# An antibody Fv against a Massilia Orf3-like domain

An arginine stands out at this site, on a loop near the end of the target's chain, beside a helix and a stretch of acidic residues. The target is a plasmid pRiA4b Orf3-like domain-containing protein from Massilia, possibly just one domain of it. Every complex here was modeled and every binding outcome predicted, with nothing measured.

The target: MSGIFTMVIECVGGRHFKEPYQFVLDVPVESTLGDLASYILGMLDFEDDDHLDEFYLANGTHGKKTWFTPDGEWDEDDAHVTDIRLSKIFPLPKHKKLYYFYDFGASWCFQITKQGRQTAALAANRYPCIVSETGAKPKEFGDNEDWD

The starting Fv: VH: DVQLQESGPSLVKPSQTLSLTCSVTGDSVTSGFWSWIRKFPGNRLEYMGYVNSNGITGYNPSLKSRISITRDTSKNQYYLDLNSVTTEDTATYYCANENEFYWGQGTLVTVSA VL: DIVLTQSPATLSVTPGNSVSLSCRASQSKFFGLHWYQQKSHESPRLLIKYTSTRASGIPSRFRGRGRGTRFRLSINSVETEDFGMYFCQQQSNYTSTFGGGTKLEIK

In silico complex, binder last:
């Protein structure tokens, strides 16, 4: 398990999004997009986690969504976007950023970027690990009563 | 190749201290997180605790008053001491590395009068 | 502390059919699940790490999925060597817990 990506995850939208929030994780490069979704939700501690979600590429938060072609071939038995490894996704196409969208009603949106080059795993760490967390962790349902 | 091998007594009397050794080859106990896990009769697994590369330990709260995990870097070994055992501590004990998910083969320890 | 509840406790299947094993967490404060297979008289064998990353040498018929508090291990077209115990594991804040296990047996 040779490599680590430093992933910067920033909240960039949501019905209840109010304040800047970002965290940085060091993750194994062999992690899948499914693993990354789990890392993000584990960091957020959202209580209701049976909502639909998606990953997509775009030039910015409100840019046109595009789906990257899965690396390798679609095998009719196990080819899914969430099975794609981070090592096959990064580097992203020029001007593209990776987004994670969660809960189509609340519209939580997180921008994901890779900081720096791949590094070697440190023996002193277990991965994934938190590098930093900045800002107030968003509340899944906001501070105000949800009346809609 | 990394190998972990548990050793120690197969029979311990109640109220005694259960002491086990994990001998590691192919990697250094100064590198990574080294843990003890046990499997009870009935196939329930319990995480017991770890010692990491800096010598820092973390223990399962249910065991915290009776457990000690230590290491000897010159022998490339780490150890489990479990005090004041009862028949409920009868289990197969495994040592494991958490960074690369290596497991030892396990050693059955029976606590019986 | 985070409790992992596996279901069903026992799952009987005819080889060639597919199955799905469930692991539910009491809280979402962890970075995914590991899945292990354990056969009689063997040490646990890592199948899936983190949530959906297959360990080295694990066949593609094993798939992990999930996020938050709900996780599944799928075995497509079960083979006779797949029978045994399956455990989920989480690690958080330098602690760890295991699920109670699912026994996969021949129908």
């Amino acid at each position: 398990m040779s490599g680590i990506f430093t992933m910067v995850i920033e909240c960039v939208g949501g019905r209840h999004f109010k304040e800047p929030y970002q965290f940085v994780l060091d993750v194994p490069v062999e992690s899948t997009l499914g693993d990354l979704a789990s890392y993000i939700l584990g960091m957020l501690d959202f209580e209701d986690d049976d909502h639909l979600d998606e990953f997509y590429l775009a030039n910015g938060t409100h840019g046109k969504k595009t789906w990257f072609t899965p690396d390798g071939e679609w095998d009719e038995d196990d080819a899914h976007v969430t099975d794609i490894r981070l090592s096959k996704i990064f580097p992203l196409p020029k001007h593209k950023k990776l987004y994670y969208f969660y809960d189509f009603g609340a519209s939580w949106c997180f921008q994901i970027t890779k900081q720096g080059r791949q590094t070697a795993a440190l023996a002193a760490n277990r991965y994934p690990c938190i590098v930093s967390e900045t800002g107030a962790k968003p509340k899944e349902f906001g501070d105000n009563e949800d009346w809609d | 190749d990394v190998q972990l091998q548990e050793s120690g007594p197969s029979l311990v009397k109640p109220s005694q201290t259960l002491s086990l050794t994990c001998s590691v080859t192919g990697d250094s106990v100064t590198s990574g997180f080294w843990s003890w896990i046990r499997k009870f009769p009935g196939n329930r697994l319990e995480y017991m605790g770890y010692v990491n590369s800096n010598g820092i330990t973390g223990y399962n709260p249910s065991l915290k008053s009776r457990i000690s995990i230590t290491r000897d870097t010159s022998k490339n070994q780490y150890y489990l001491d479990l005090n004041s055992v009862t028949t409920e501590d009868t289990a197969t004990y495994y040592c494991a590395n958490e960074n690369e998910f290596y497991w030892g083969q396990g050693t059955l320890v029976t606590v019986s009068a | 502390d985070i409790v992992l509840t596996q279901s069903p406790a026992t799952l009987s299947v005819t080889p060639g059919n597919s199955v799905s094993l469930s692991c539910r967490a009491s809280q979402s404060k962890f970075f995914g699940l590991h899945w292990y297979q354990q056969k009689s008289h063997e040490s646990p064998r890592l199948l899936i790490k983190y949530t959906s990353t297959r360990a080295s040498g694990i066949p593609s018929r094993f798939r992990g999925r999930g996020r938050g508090t709900r996780f599944r291990l799928s075995i497509n077209s079960v083979e006779t060597e797949d029978f045994g115990m399956y455990f989920c594991q989480q690690q958080s804040n330098y602690t760890s817990t295991f699920g109670g296990g699912t026994k996969l047996e021949i129908k």

Numbering runs sequentially along each chain. Binder residues carry HC or LC, for heavy or light chain, and unlabeled residues belong to the target.

That arginine, R126, began against HC F33, in a salt bridge with HC E98. CDR-L2 met the helix at D35, S38 and Y39, while the framework residue LC R67 reached D53.

## The helix face and the arginine loop

Step 1 combined HC S53T, LC K49L and LC T51I, and the predicted hold on the target loosened sharply. Leucine gave up the salt bridge from LC K49 to E30. Isoleucine traded hydrogen bonds with D35 and S38 for packing against D35 and Y39, while HC 53 stayed marginal. The lost charge pair may have mattered, but no edit was tested alone. The starting Fv remained the working design.

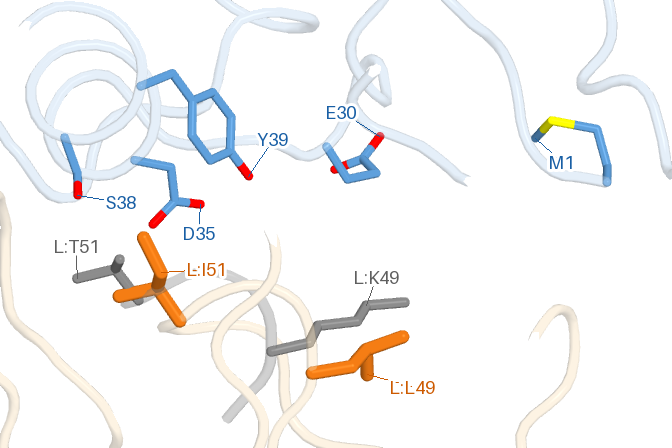
LC T51I and LC K49L near E30, D35, S38 and Y39, with old side chains gray, new ones orange and target residues blue. In every panel, a dashed line is a polar contact in that particular model; some don't hold up in repeat predictions, and the text doesn't count them.

What step 2 produced, with LC F30L, LC Q91T and LC Y94S, was tighter predicted binding. Where phenylalanine had only grazed S38 and G42, leucine settled among L25, Y39, P128 and C129, a largely nonpolar patch that plausibly suited it. The smaller residues at LC 91 and 94 still only brushed R126, but HC Y47 and HC Y50 now engaged it. All three edits entered the working design.

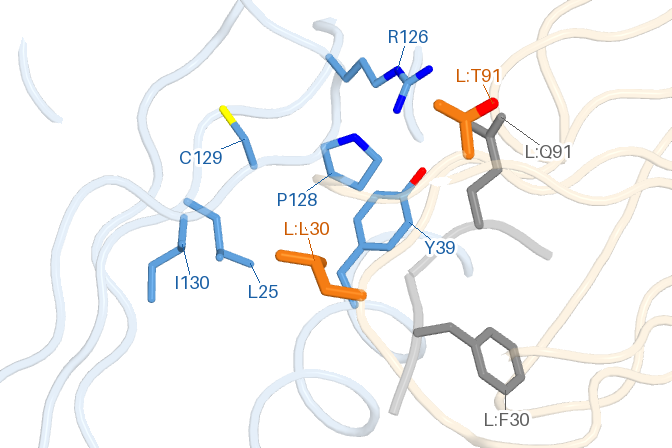
LC F30L and LC Q91T with L25, Y39, R126, P128 and C129.

For the binder carrying LC T91Y and LC N93Q in step 3, predicted association was on par with the working design. Tyrosine lay against P128, and glutamine added a hydrogen bond to that residue's backbone. However, HC Y47 and HC Y50 let go of R126, perhaps canceling the gain. Neither edit was kept.

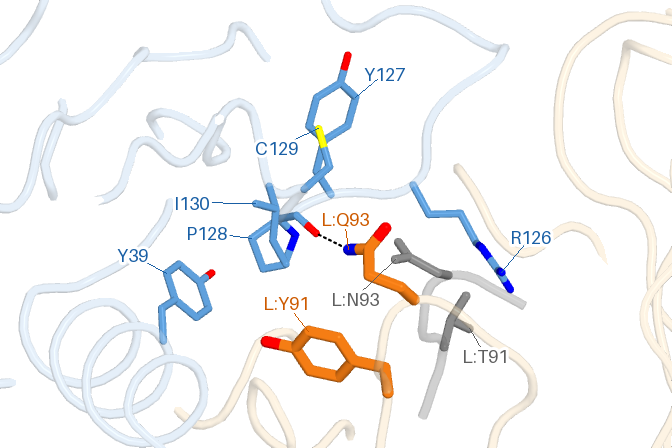
LC N93Q and LC T91Y beside R126, Y127 and P128.

## The two CDR1 loops and their neighbors

Step 4 assessed HC F33Y and LC G32Y, and the binder was predicted to underperform the working design. The HC tyrosine added a hydrogen bond to the A124 backbone. The LC tyrosine reached P28, Y39, Y127 and P128, where glycine had scarcely touched anything. Yet the pose shifted, and hydrogen bonds from LC S52 to D35 and LC R67 to H51 disappeared. The new bulk may have displaced the binder, and both edits were dropped.

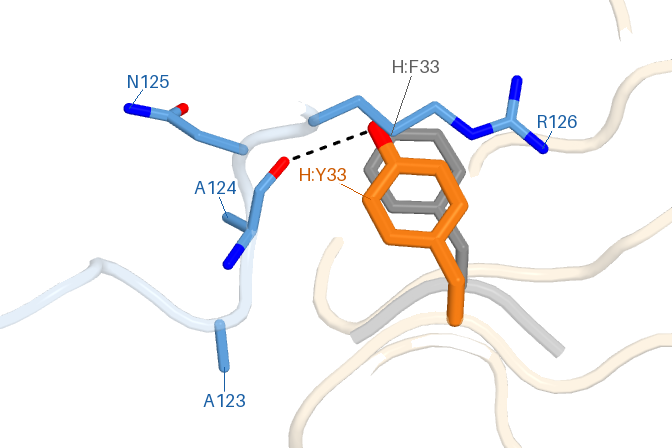
HC F33Y beside A124, N125 and R126.

With HC G32L and HC N99D in step 5, the predicted hold weakened greatly, and both were discarded. The original residues had sat lightly against the loop around A123. The variant could not be placed with confidence, so crowding by leucine or an ill-suited negative charge remained guesses.

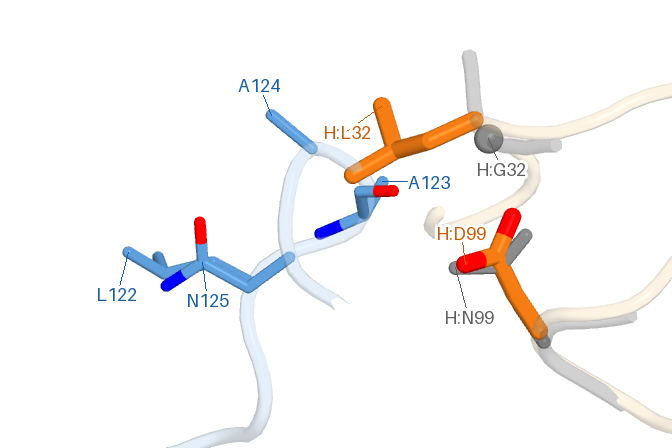
HC N99D and HC G32L near A123 and N125, with the variant laid onto the earlier design's pose.

Step 6 brought HC S53Y, LC G32M and LC R54K, and produced weaker predicted binding. Tyrosine rested on A124, and lysine lost a faint contact with D77. Methionine covered the same four residues that tyrosine had at LC 32, with another shift in pose and the same two hydrogen bonds lost. That repetition suggested there was little room at this position. The working design stood.

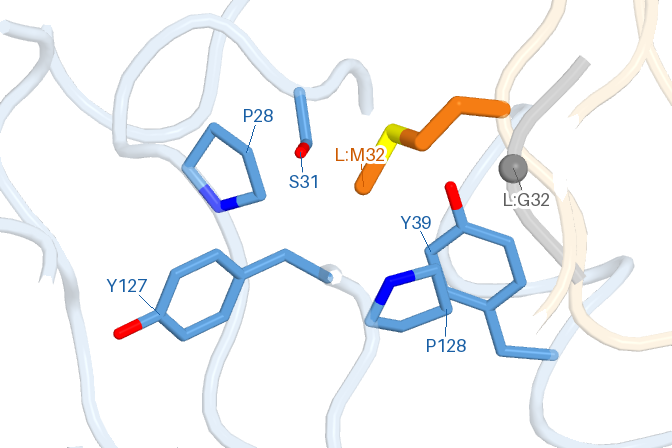
LC G32M among P28, Y39, Y127 and P128.

For HC S31A with LC K29A, step 7, modeled association was strongly disfavored, and neither was retained. Light contacts with A123, G42 and D45 vanished, the pose moved, and LC R67 again released H51. Lysine may have offered useful attraction to acidic D45, but such slight contacts hardly explained so large a loss.

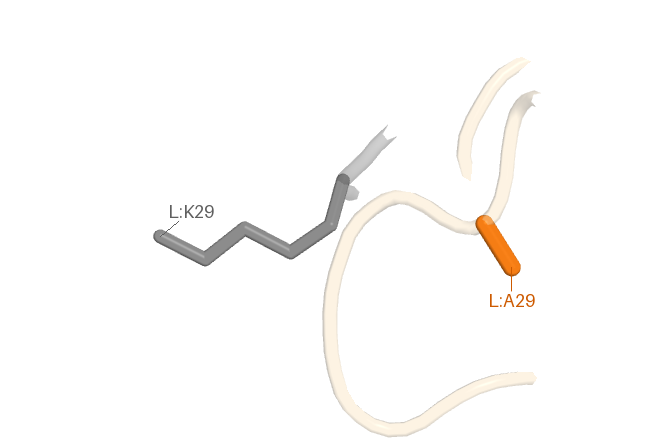
LC K29A, with the old binder laid onto the new pose and no target residue close enough to draw.

Step 8 assessed HC G32P, LC L30F and LC Y50R, which were predicted to fall far short of the working design. Proline touched A123, and arginine kept the P28 contact while bonding to E30 and Y39. But the restored phenylalanine lay outside the nonpolar patch, and HC Y47 and HC Y50 lost R126. A new salt bridge apparently could not compensate, and the edits were left behind.

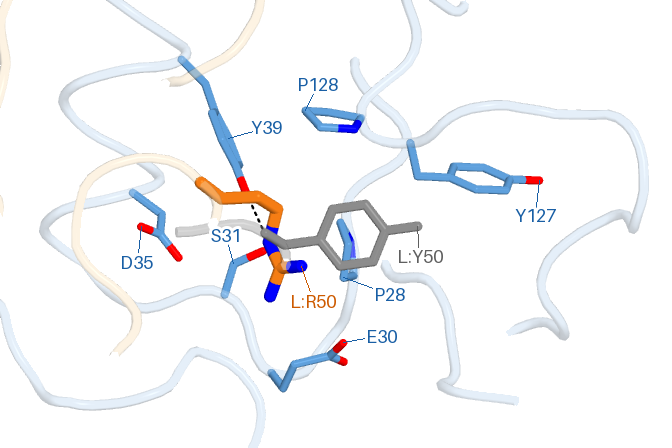
LC Y50R with P28, E30 and Y39.

## CDR-L2 and the heavy-chain aromatics

With HC F33Q and LC S52L in step 9, the computed hold loosened. Glutamine kept R126 but lost the ring's contacts with A124 and N125. Leucine leaned on T32 and R85, with no hydroxyl to offer D35. The pose shifted too. Either loss could have contributed, and neither edit went forward.

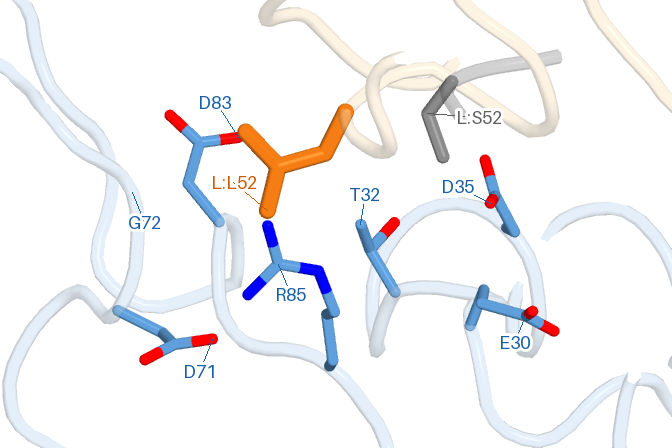
LC S52L near T32, D35 and R85.

What LC L30V and LC T53S produced in step 10 was much weaker predicted binding. Serine came closer to E30, but valine lost all of leucine's packing, and LC R67 released H51. Valine, one carbon shorter, probably could not reach into the patch. The working design was unchanged.

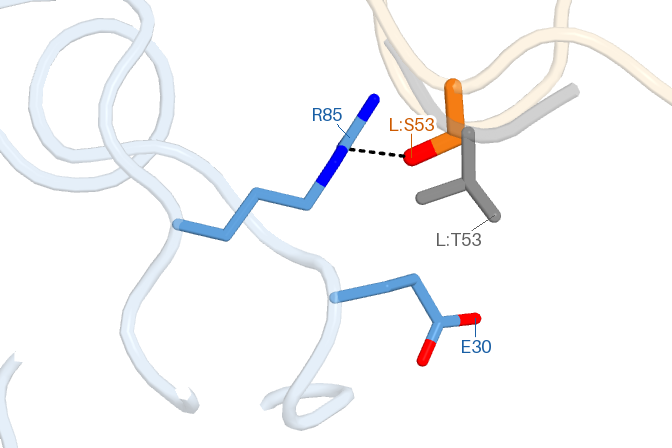
LC T53S beside E30 and R85.

In step 11, association of the binder carrying HC F33Y and HC Y50E was predicted to be less favorable. Glutamate replaced aromatic packing on R126 with a salt bridge, but HC E98 lost its own bridge and HC Y47 its hydrogen bond. In the shifted pose, HC Y33 touched only R126. The new acid seemed to replace an existing partner without adding one, and the pair was set aside.

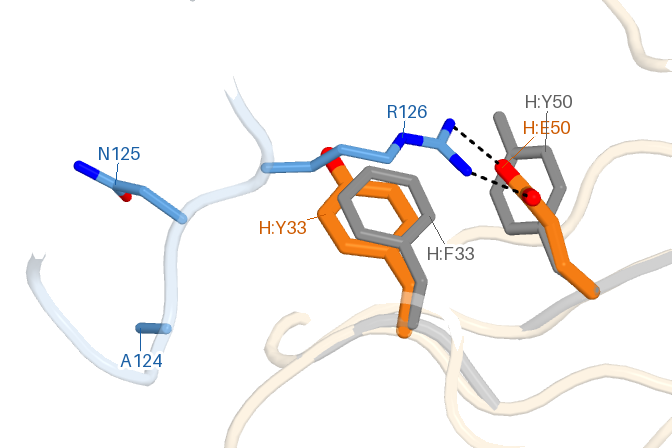
HC F33Y and HC Y50E near A124, N125 and R126, with the old binder laid onto the new pose.

## The loops around Y39, P128 and A124

Step 12 assessed LC F31I and LC N93Q, and this binder was predicted to outperform the working design. Isoleucine, like phenylalanine, only skimmed Y39 and P128. Glutamine exchanged a backbone hydrogen bond to R126 for packing on C129. Elsewhere, LC S28 bonded to the L44 backbone and LC R54 paired with D83. These small adjustments did not single out a cause, and both edits were adopted.

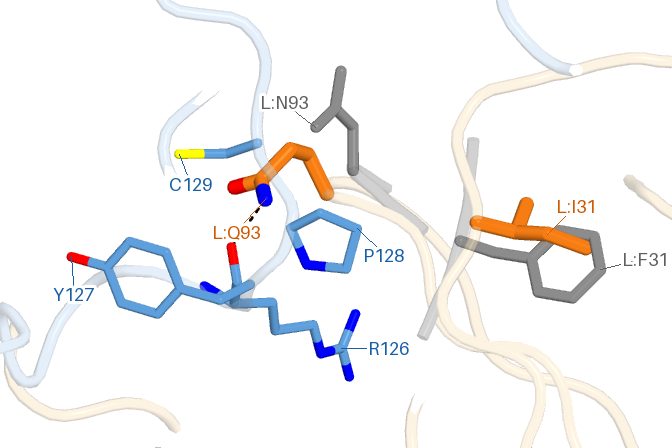
LC N93Q and LC F31I near R126, P128 and C129.

With HC S31N, LC T51I and LC T53I in step 13, the predicted hold slackened greatly. Asparagine made no lasting contact. The threonines had hydrogen-bonded to T32, D35 and S38, whereas the isoleucines lay against G42 and S38 in a different pose. Removing both hydroxyls may have cost CDR-L2 its alignment on the helix. None of the edits was kept.

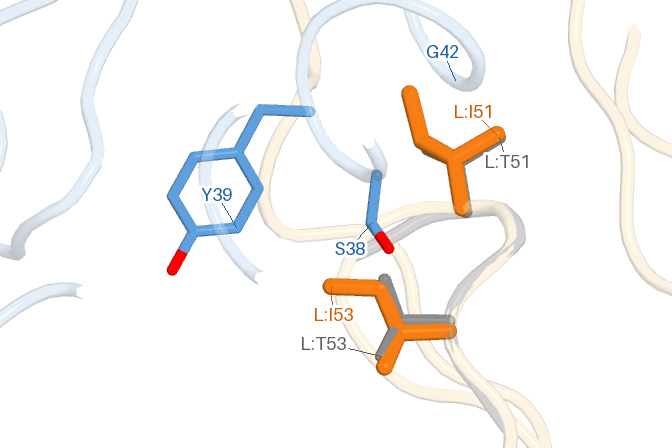
LC T53I and LC T51I near S38, Y39 and G42, with the old binder laid onto the new pose.

Step 14 paired LC T51I with LC S92N and produced tighter predicted binding, so both joined the working design. Isoleucine gave up the S38 hydrogen bond and packed against D35 and Y39, whose ring offered a nonpolar surface. Asparagine preserved the backbone bond to R126. LC T51I had now appeared in two losses and a gain, so its companions probably mattered: this time LC K49 and LC T53 were both intact.

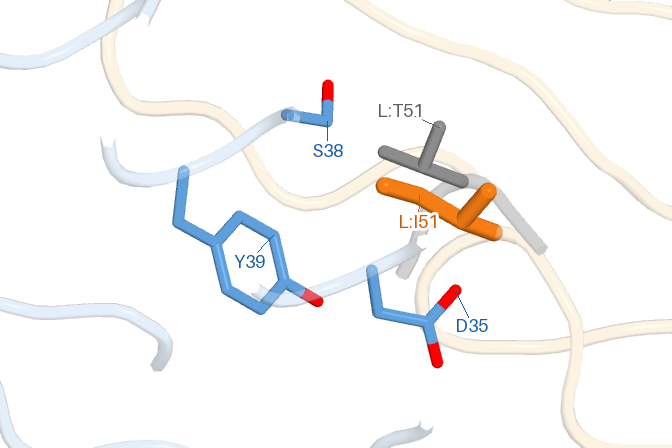
LC T51I against D35, S38 and Y39.

For the binder carrying LC G32L and LC T95S in step 15, predicted association fell far below the working design, and both were dropped. LC 95 stayed peripheral. Leucine pressed on Y127 and P128, while LC Y50 lost Y127 and LC K29 lost its salt bridge to D45. Once again, a side chain at LC 32 seemed to gain contacts at its neighbors' expense.

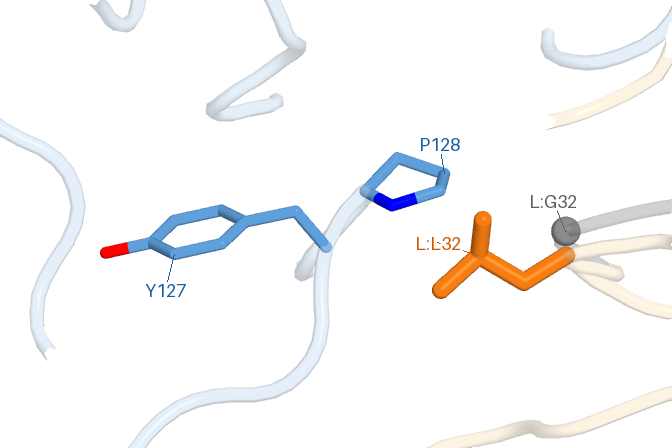
LC G32L beside Y127 and P128.

Step 16 assessed HC S53G and LC S94F, and the binder was predicted to perform like the working design. Glycine gave up A124, phenylalanine hardly reached R126, and LC Q93 lost two hydrogen bonds to the target backbone. Those contacts appeared dispensable here, though the edits were not carried forward.

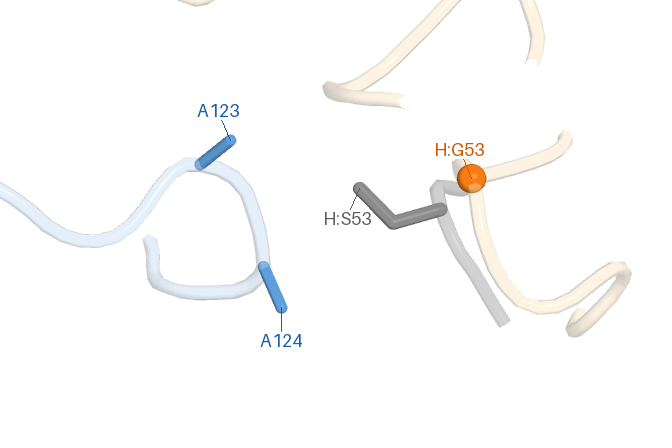
HC S53G near A123 and A124.

With LC L30F, LC I31M and LC S52N in step 17, the computed hold loosened sharply. This time phenylalanine did occupy the patch, adding M43 and I130, but the backbone bond to G42 was gone. Methionine stayed marginal, and asparagine bonded to T32 and D35. Farther off, LC S28 lost F46 and LC R67 stopped packing on D53. The ring may have disturbed the loop's seating, though the contacts left the size of the loss unexplained. The edits were rejected.

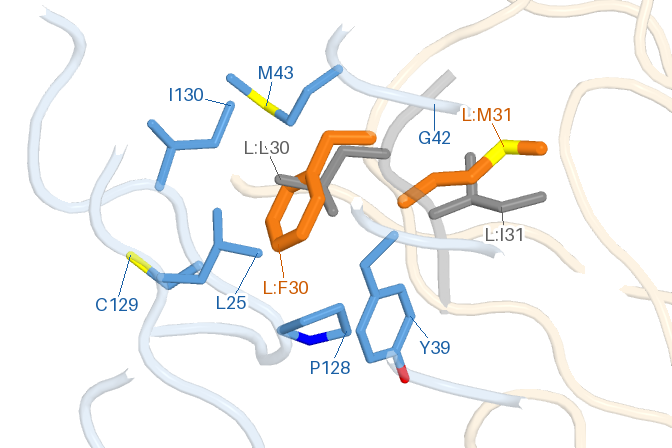
LC L30F and LC I31M with L25, Y39, M43, P128, C129 and I130.

## The whole interface

The best design came from step 14, with a confidently modeled interface and far better predicted binding than the start. It carried LC F30L, F31I, T51I, Q91T, S92N, N93Q and Y94S, with the heavy chain unchanged.

Its sequence: VH: DVQLQESGPSLVKPSQTLSLTCSVTGDSVTSGFWSWIRKFPGNRLEYMGYVNSNGITGYNPSLKSRISITRDTSKNQYYLDLNSVTTEDTATYYCANENEFYWGQGTLVTVSA VL: DIVLTQSPATLSVTPGNSVSLSCRASQSKLIGLHWYQQKSHESPRLLIKYISTRASGIPSRFRGRGRGTRFRLSINSVETEDFGMYFCQQTNQSTSTFGGGTKLEIK

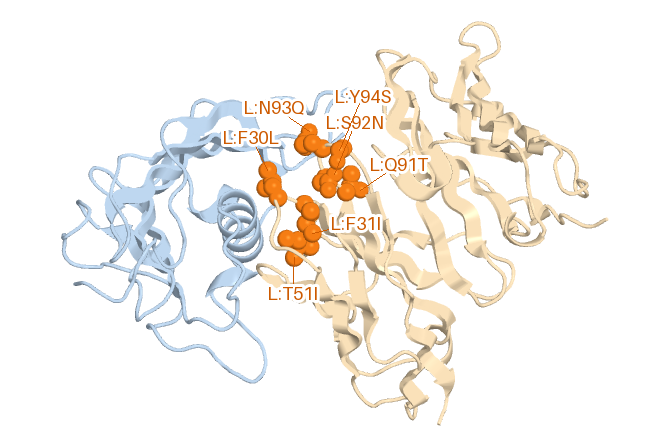
The final complex, with the target pale blue, the binder pale orange and side chains that differ from the start as orange spheres.

Because edits always came in groups, the preferences at single positions remained inferences. The predictions favored leucine at LC 30 for the patch of L25, Y39, P128 and C129, with room left by glycine at LC 32. Around R126, they favored aromatics at HC 33, 47 and 50 and one acidic partner, HC E98. Along the helix, they favored isoleucine at LC 51 beside the small hydroxyl residues LC S52 and LC T53. Basic side chains at LC 29, 67 and 70 met the acidic D45, D53, D49 and D50, although LC 67 and 70 were never varied.

The predictions argued against bulk at position 32 of either chain, valine or phenylalanine at LC 30, and stripping both hydroxyls from LC 51 and 53. Above all, they disfavored new contacts that came at the cost of the existing hold on R126, D35 or H51.